The target was a TetR family transcriptional regulator from Burkholderiaceae, possibly a single domain of the protein. Its site was mostly helical, with a hydrophobic patch bordered by charged side chains.

Target sequence: MREVARELGVDAALIAHHFGTKETLWLAVVEQIAELAVPMFDAMRALRTSPLPHRDRVRRAIELCVDHEFDEPDMGMFFSTAATEVGGRLDRLQEQIVRPYYDVMFPLLSDAVEAGVIRPVEPTVLFFMIASAIGTTVSYSHMMLEYTSLPTQPDAFRKAVVDVAFNVVGG

Starting nanobody (VHH): QVQLQESGGGLVQAGGSLRLSCAASGNTFILSSKGWYRQAPGKEREFVAAIFSDGESIYADSVKGRFTISRDNAKNTVYLQMNSLKPEDTAVYYCASFRFSYWGQGTQVTVSS

Structure prediction before any mutation:
Amino acid sequence: MREVARELGVDAALIAHHFGTKETLWLAVVEQIAELAVPMFDAMRALRTSPLPHRDRVRRAIELCVDHEFDEPDMGMFFSTAATEVGGRLDRLQEQIVRPYYDVMFPLLSDAVEAGVIRPVEPTVLFFMIASAIGTTVSYSHMMLEYTSLPTQPDAFRKAVVDVAFNVVGG
Amino acid sequence: QVQLQESGGGLVQAGGSLRLSCAASGNTFILSSKGWYRQAPGKEREFVAAIFSDGESIYADSVKGRFTISRDNAKNTVYLQMNSLKPEDTAVYYCASFRFSYWGQGTQVTVSS
């Protein structure tokens, strides 16, 4: 509660008044994450019908994912923790975030595997590994500073994450 | 916070052209992907075009061949050149970066028959 209130620049009591409970606040954050991703999902749908080669469609989808994650590492960190939930909370995450994401990304990966332009691997497992790797890497970049100054160079860091993620797909 | 300001809309006859601009300010990555979206009255917002860091671009089927997205990284500005405009292109046009949490007022494009 207080951490989210600090991130939004508002009093914690005001947040509690408007949302009522911790569960209501949690759901509101999930809905915000989902809403922020809609333009990215729309662009990914356009990638699938674009004239780009299938391999390039995958690279551009990875770029969109990476760009989306870089703007708000604390939201990515929230999702990484929330993704360990079970029961009703998991159902909400699946419905509002994971399924819409899978529905736009999986066809791009599957098409590229079928076209033989990326490694012939199971596309659902590939989706979960790539999505998790991008989100965690960007969200946990503060830990990386112990080992490299790369996160202090935003454009270089962005490029490195895109390049590594694309190499993982065998592109 | 990133702020995006659209401009360049107006009234134009069918077959005409307009060029929209989107100036980005605040704390933004210059090389991030950018896009244009539009919303007509009573319709859902729809994707128009996106441009990647190196200038490669993709388009919705409804605008291919007529619209061109471009970017000027030195000015942190994205453009949408709209040619051969049709009445069905009438909408409020919004630009977006990778964080689409802010839809400014947009810029109105009205295409008369």

Residues were numbered sequentially along each chain, without an antibody numbering scheme. All structures and outcomes were computed, and none was confirmed by experiment.

The starting binder's CDR1 lay against target D67, F70, P154 and D155, its CDR2 against target A46, L47, L52, R60 and L64, and its CDR3 against target L36, H68 and D71. Framework residues Y37, F47 and W103 covered target P39, A43 and A46. This design was the first running best.

## Round 1: L31F+S33R

The L31F+S33R substitutions greatly reduced predicted affinity. In CDR1, L31 had rested on target D155, and S33 had hydrogen-bonded to target D67 through both backbone and side chain. The variant could not be placed reliably. Arginine may have been too bulky to replace serine, but the two changes were not separated.

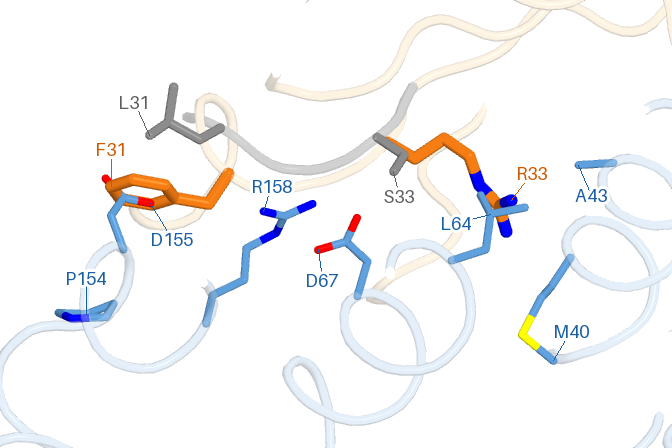
L31F+S33R is overlaid on the earlier pose, with old side chains gray, new ones orange and target residues, including D67 and D155, blue. These views use one predicted model apiece and draw its polar contacts as dashes; the text follows the consensus of the predictions, so the two can differ.

## Round 2: S33H

Here S33H was examined alone, and modelled binding was sharply diminished. The hydrogen bonds from serine to target D67 gave way to a complex with no dependable arrangement. An imidazole ring can form hydrogen bonds, but it probably needed more room than this position offered.

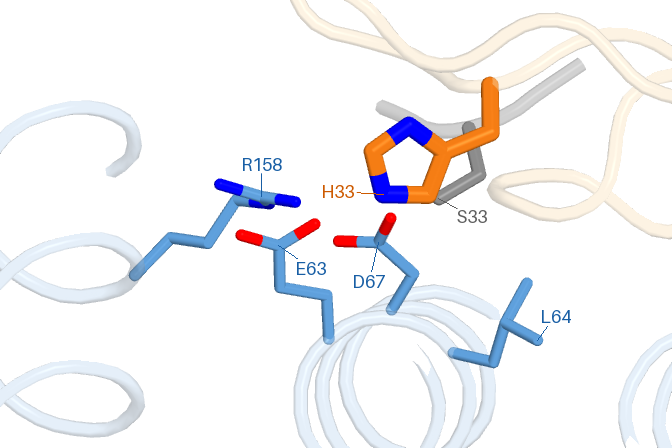
S33H is shown with target E63, L64, D67 and R158.

## Round 3: L31A

With L31A in place, the target was predicted to be engaged about as well as by the running best. Leucine had lain against target D155, whereas alanine only grazed D155 and R158. Binder F29 also lost its contact with target F70, and binder R99 its salt bridge to target D71. The leucine side chain seemed dispensable, but the change was not kept.

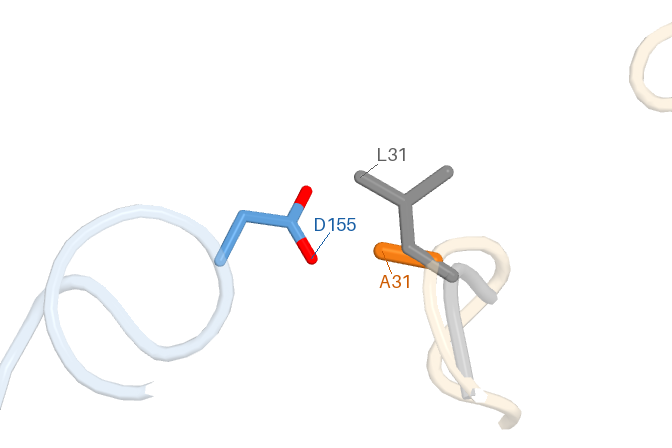
L31A is shown with target D155.

## Round 4: S32G

For the S32G variant, the result was a loss in computed binding relative to the running best. Both residues at this CDR1 position only brushed target D67 and R158, so direct contacts did not explain it. Glycine may have loosened the loop, and binder R99 now sat near target R158, where the like charges could repel.

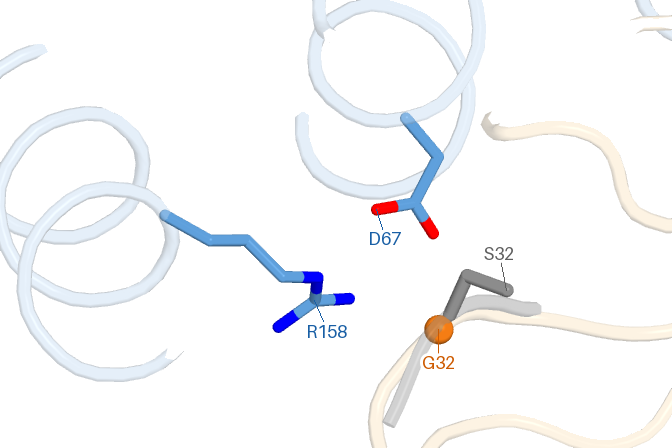
S32G is shown with target D67 and R158.

## Round 5: S53I+E56P

On introducing S53I+E56P, predicted binding went down steeply. In CDR2, S53 had lightly touched target E63 and R158, and isoleucine reached only the latter. P56 stayed against target L52 and R60 but lacked glutamate's salt bridge to R60, while binder D54 approached the like-charged target E63.

Although binder L31 gained a backbone hydrogen bond to target R158, binder F29 left target F70 and P154, and binder S33 lost its backbone bond to target D67. Either change may have reshaped CDR2 and disturbed the neighbouring loop.

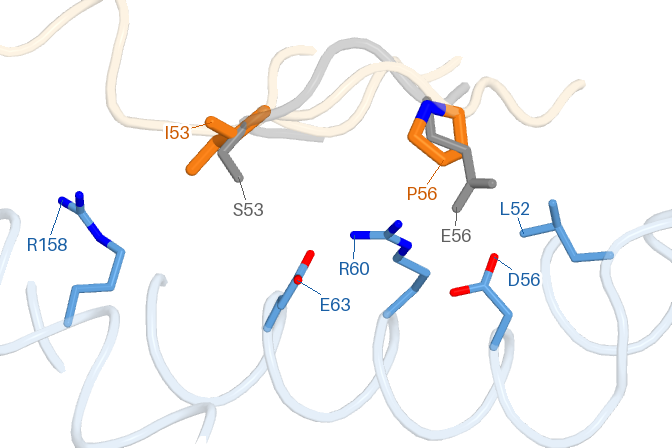
S53I+E56P is shown with target L52, R60, E63 and R158.

## Round 6: I58W+F98R

When I58W+F98R was tried, modelled binding dropped heavily. I58 in CDR2 had nestled against target A46, L47 and L52, and the backbone of F98 in CDR3 had bonded to target H68. No trustworthy pose emerged for the variant. Crowding by tryptophan or a new charge near hydrophobic surface could each have been responsible.

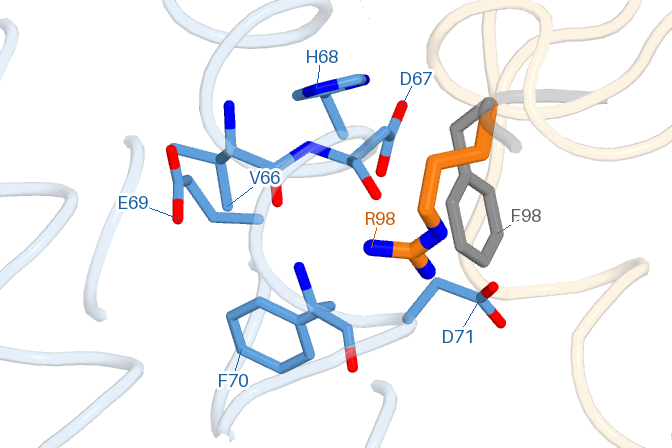
F98R is overlaid on the earlier pose, with target D67, H68 and D71.

## Round 7: R99S

The R99S substitution greatly enhanced predicted affinity. In CDR3, arginine had lain against target D71 and formed a salt bridge with it, whereas serine only skimmed target D67, H68 and D71. These sparser contacts did not account for the gain, though removing a long side chain may have let the loop settle more favorably. The variant replaced the starting design as the running best.

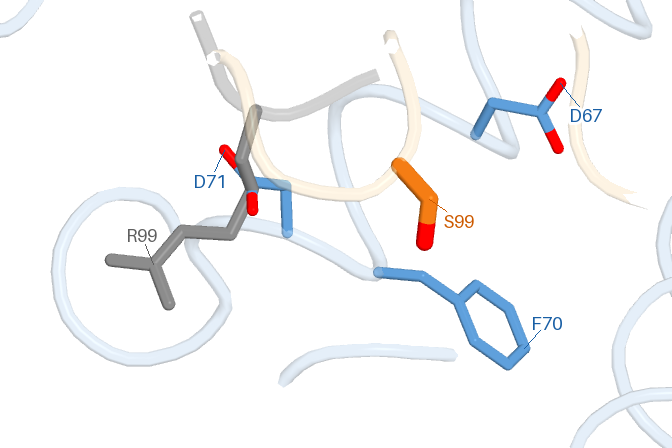
R99S is shown with target D67, F70 and D71, the old binder overlaid on the new pose.

## Round 8: S101L

S101L was examined next, and computed binding was essentially unaffected. Serine at this CDR3 position had made glancing contact with target L36. Leucine leaned on target P39 and formed a backbone hydrogen bond to target D71. The added contacts brought no net benefit, and serine was retained.

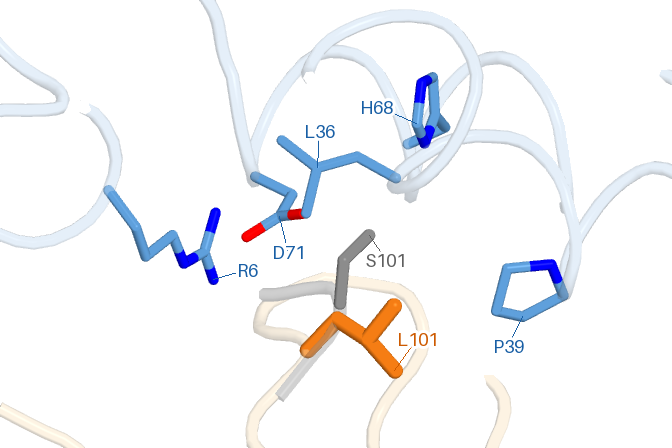
S101L is shown with target L36, P39, H68 and D71.

## Round 9: E56V+F98Y

With E56V+F98Y in place, the target was predicted to be engaged better than by the running best. Valine gave up the salt bridge to target R60 but stayed against L52 and R60, plausibly suiting the leucine and the aliphatic stem of the arginine. Binder F98 by now lay on target P39, M40, A43 and L64, and tyrosine covered the same hydrophobic patch. Neither change could be credited alone, and both were carried forward with R99S.

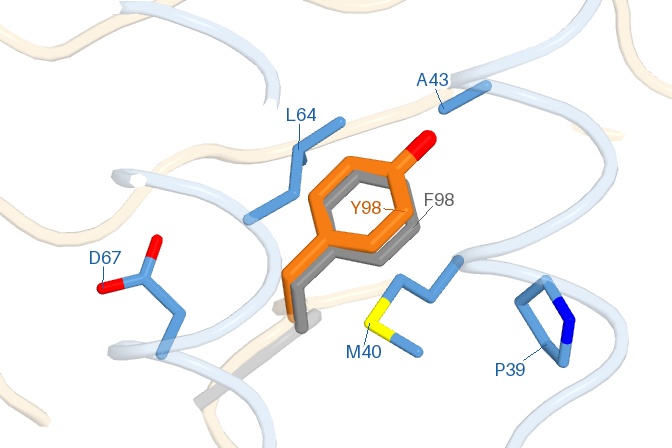
F98Y is shown with target P39, M40, A43 and L64.

## Round 10: V56A+Y98F

The V56A+Y98F variant showed a loss in modelled binding relative to the running best. Alanine no longer reached target L52 and scarcely met R60, while phenylalanine kept target A43 and L64 but lost P39 and M40. Binder S99 gained a hydrogen bond to target D71, but binder S101 lost its backbone bond there, and binder F52 came off target L47. Thinner hydrophobic packing was a likely cause, with each change's share unresolved.

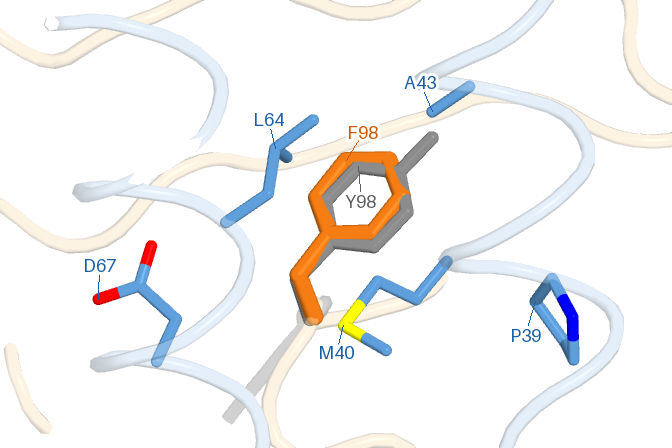
Y98F is shown with target P39, M40, A43 and L64.

## Round 11: D54Y

With D54Y, predicted binding went down markedly. The CDR2 aspartate had formed a salt bridge with target R60. The variant adopted a different pose, in which tyrosine met target M77 and hydrogen-bonded to the backbone of target S139. Losing the charge pair, adding a large ring, or both probably disfavored the original arrangement.

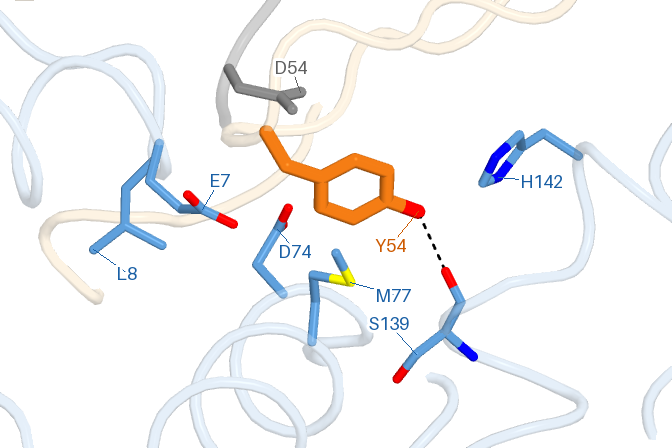
D54Y is shown with target M77 and S139, the old binder overlaid on the new pose.

## Round 12: S32Y

S32Y was tried, and computed binding dropped far below that of the running best. Tyrosine pressed against target D67 and R158, which serine had hardly touched. Binder Y98 gained a backbone bond to target H68, and binder S99 a contact with target D71. However, binder L31 lost its packing and backbone bond with target D155, and binder S101 its backbone bond to target D71. The ring apparently made room for itself at the expense of existing interactions.

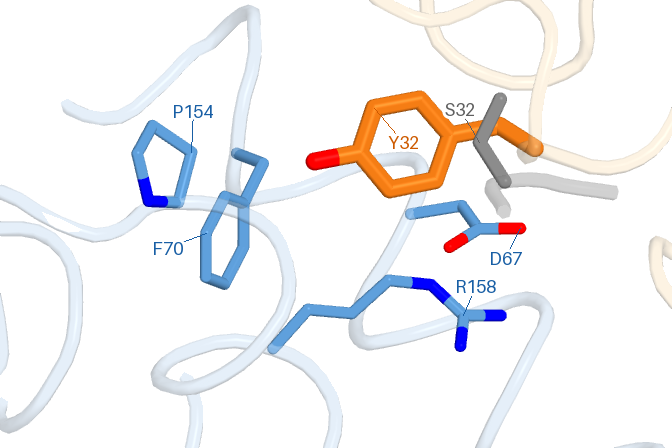
S32Y is shown with target D67, F70, P154 and R158.

## Round 13: S33N

The S33N substitution strongly reduced predicted affinity. Asparagine still hydrogen-bonded to target D67, but serine's backbone bond to that residue was gone. Binder F29 also parted from target F70 and P154, and binder L31 lost its backbone bond to target D155. Together with the histidine and arginine variants, this suggested that even modest extra bulk here displaced CDR1.

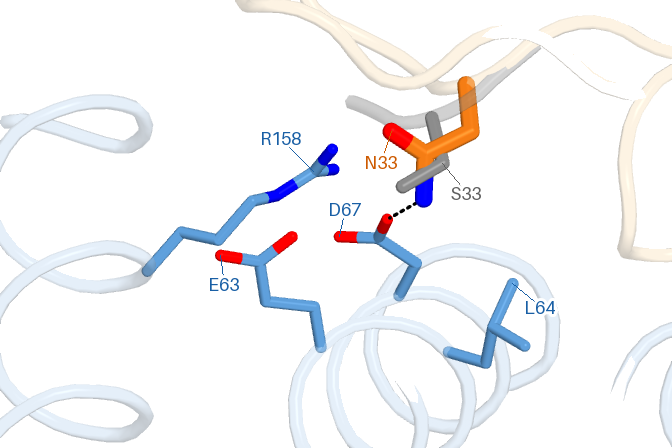
S33N is shown with target E63, L64, D67 and R158.

## Round 14: I58V

Here I58V was examined, and modelled binding was little affected. Isoleucine had contacted target A46 and L47, while the shorter valine reached only A46. A smaller branched hydrophobic residue seemed sufficient, but it offered no advantage and isoleucine stayed.

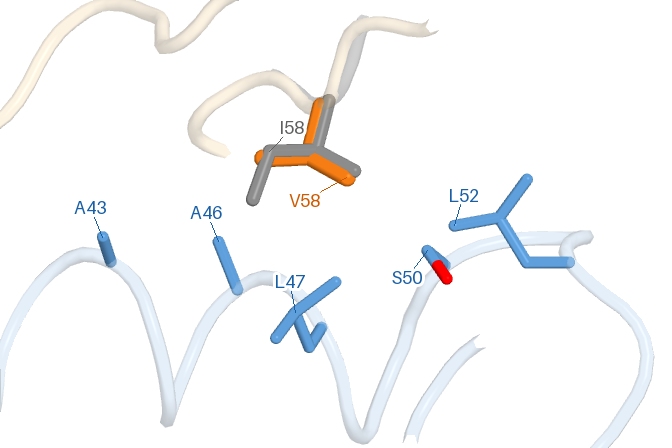
I58V is shown with target A46, L47 and L52.

## Round 15: F29L

With F29L in place, predicted engagement of the target was better than for the running best. Phenylalanine in CDR1 had rested on target F70 and P154. Leucine preserved those contacts and added target D155 and R158, perhaps because its branched shape fitted this surface better than a flat ring. The change was carried forward.

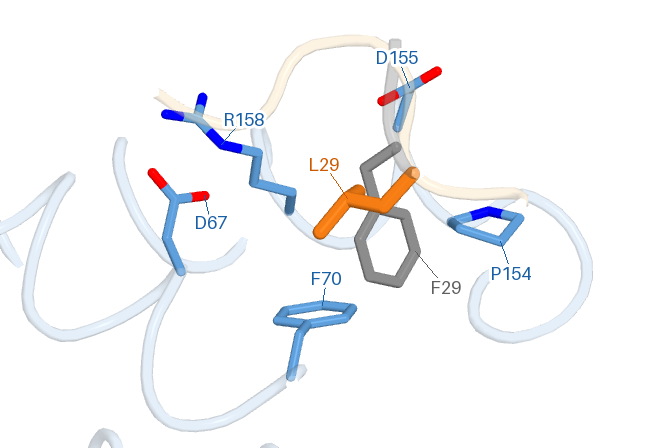
F29L is shown with target F70, P154, D155 and R158.

## Round 16: S101G

For the S101G variant, computed binding was roughly at parity with the running best. Serine by now lay against target L36 and bonded to target D71 through backbone and side chain, whereas glycine only grazed L36. Binder Y37 gained a contact with target D42, and binder Y98 lost its backbone bond to target H68. The contacts did not explain why these losses cost so little, and the change was not kept.

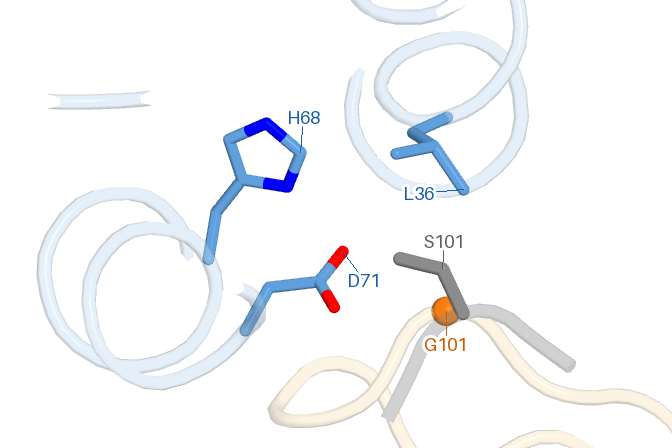
S101G is shown with target L36, H68 and D71.

## The overall best design

The best design carried F29L+E56V+F98Y+R99S. It was predicted to bind far better than the starting nanobody, with a confidently modelled interface.

Final sequence: QVQLQESGGGLVQAGGSLRLSCAASGNTLILSSKGWYRQAPGKEREFVAAIFSDGVSIYADSVKGRFTISRDNAKNTVYLQMNSLKPEDTAVYYCASYSFSYWGQGTQVTVSS

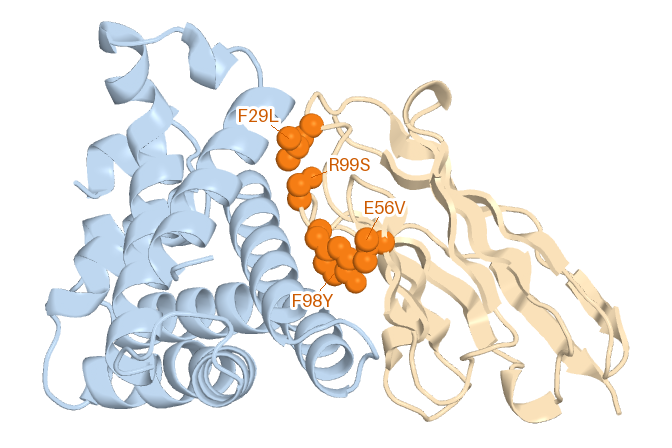
The final complex is shown with the target pale blue, the binder pale orange and the side chains changed by F29L+E56V+F98Y+R99S as orange spheres.

## What the target wanted from a binder

In CDR1, the predictions favored leucine at position 29 against target F70, P154, D155 and R158, serine at 32, and serine at 33 bonded to target D67. In CDR2, they favored aspartate at 54 opposite target R60, with binder F52 and branched hydrophobic residues at 56 and 58 over the surface around target L47 and L52. In CDR3, they favored serine over arginine at 99 and an aromatic ring at 98 on target P39, M40, A43 and L64, although the gain with tyrosine was seen only alongside binder V56. Framework Y37, F47 and W103 completed the interface but, like binder F52, were never varied.

Binder position 31 tolerated alanine, 58 valine, and 101 leucine or glycine. The predictions disfavored larger residues at 33, glycine or tyrosine at 32, and tyrosine at 54, as well as the pairs S53I+E56P, I58W+F98R and V56A+Y98F.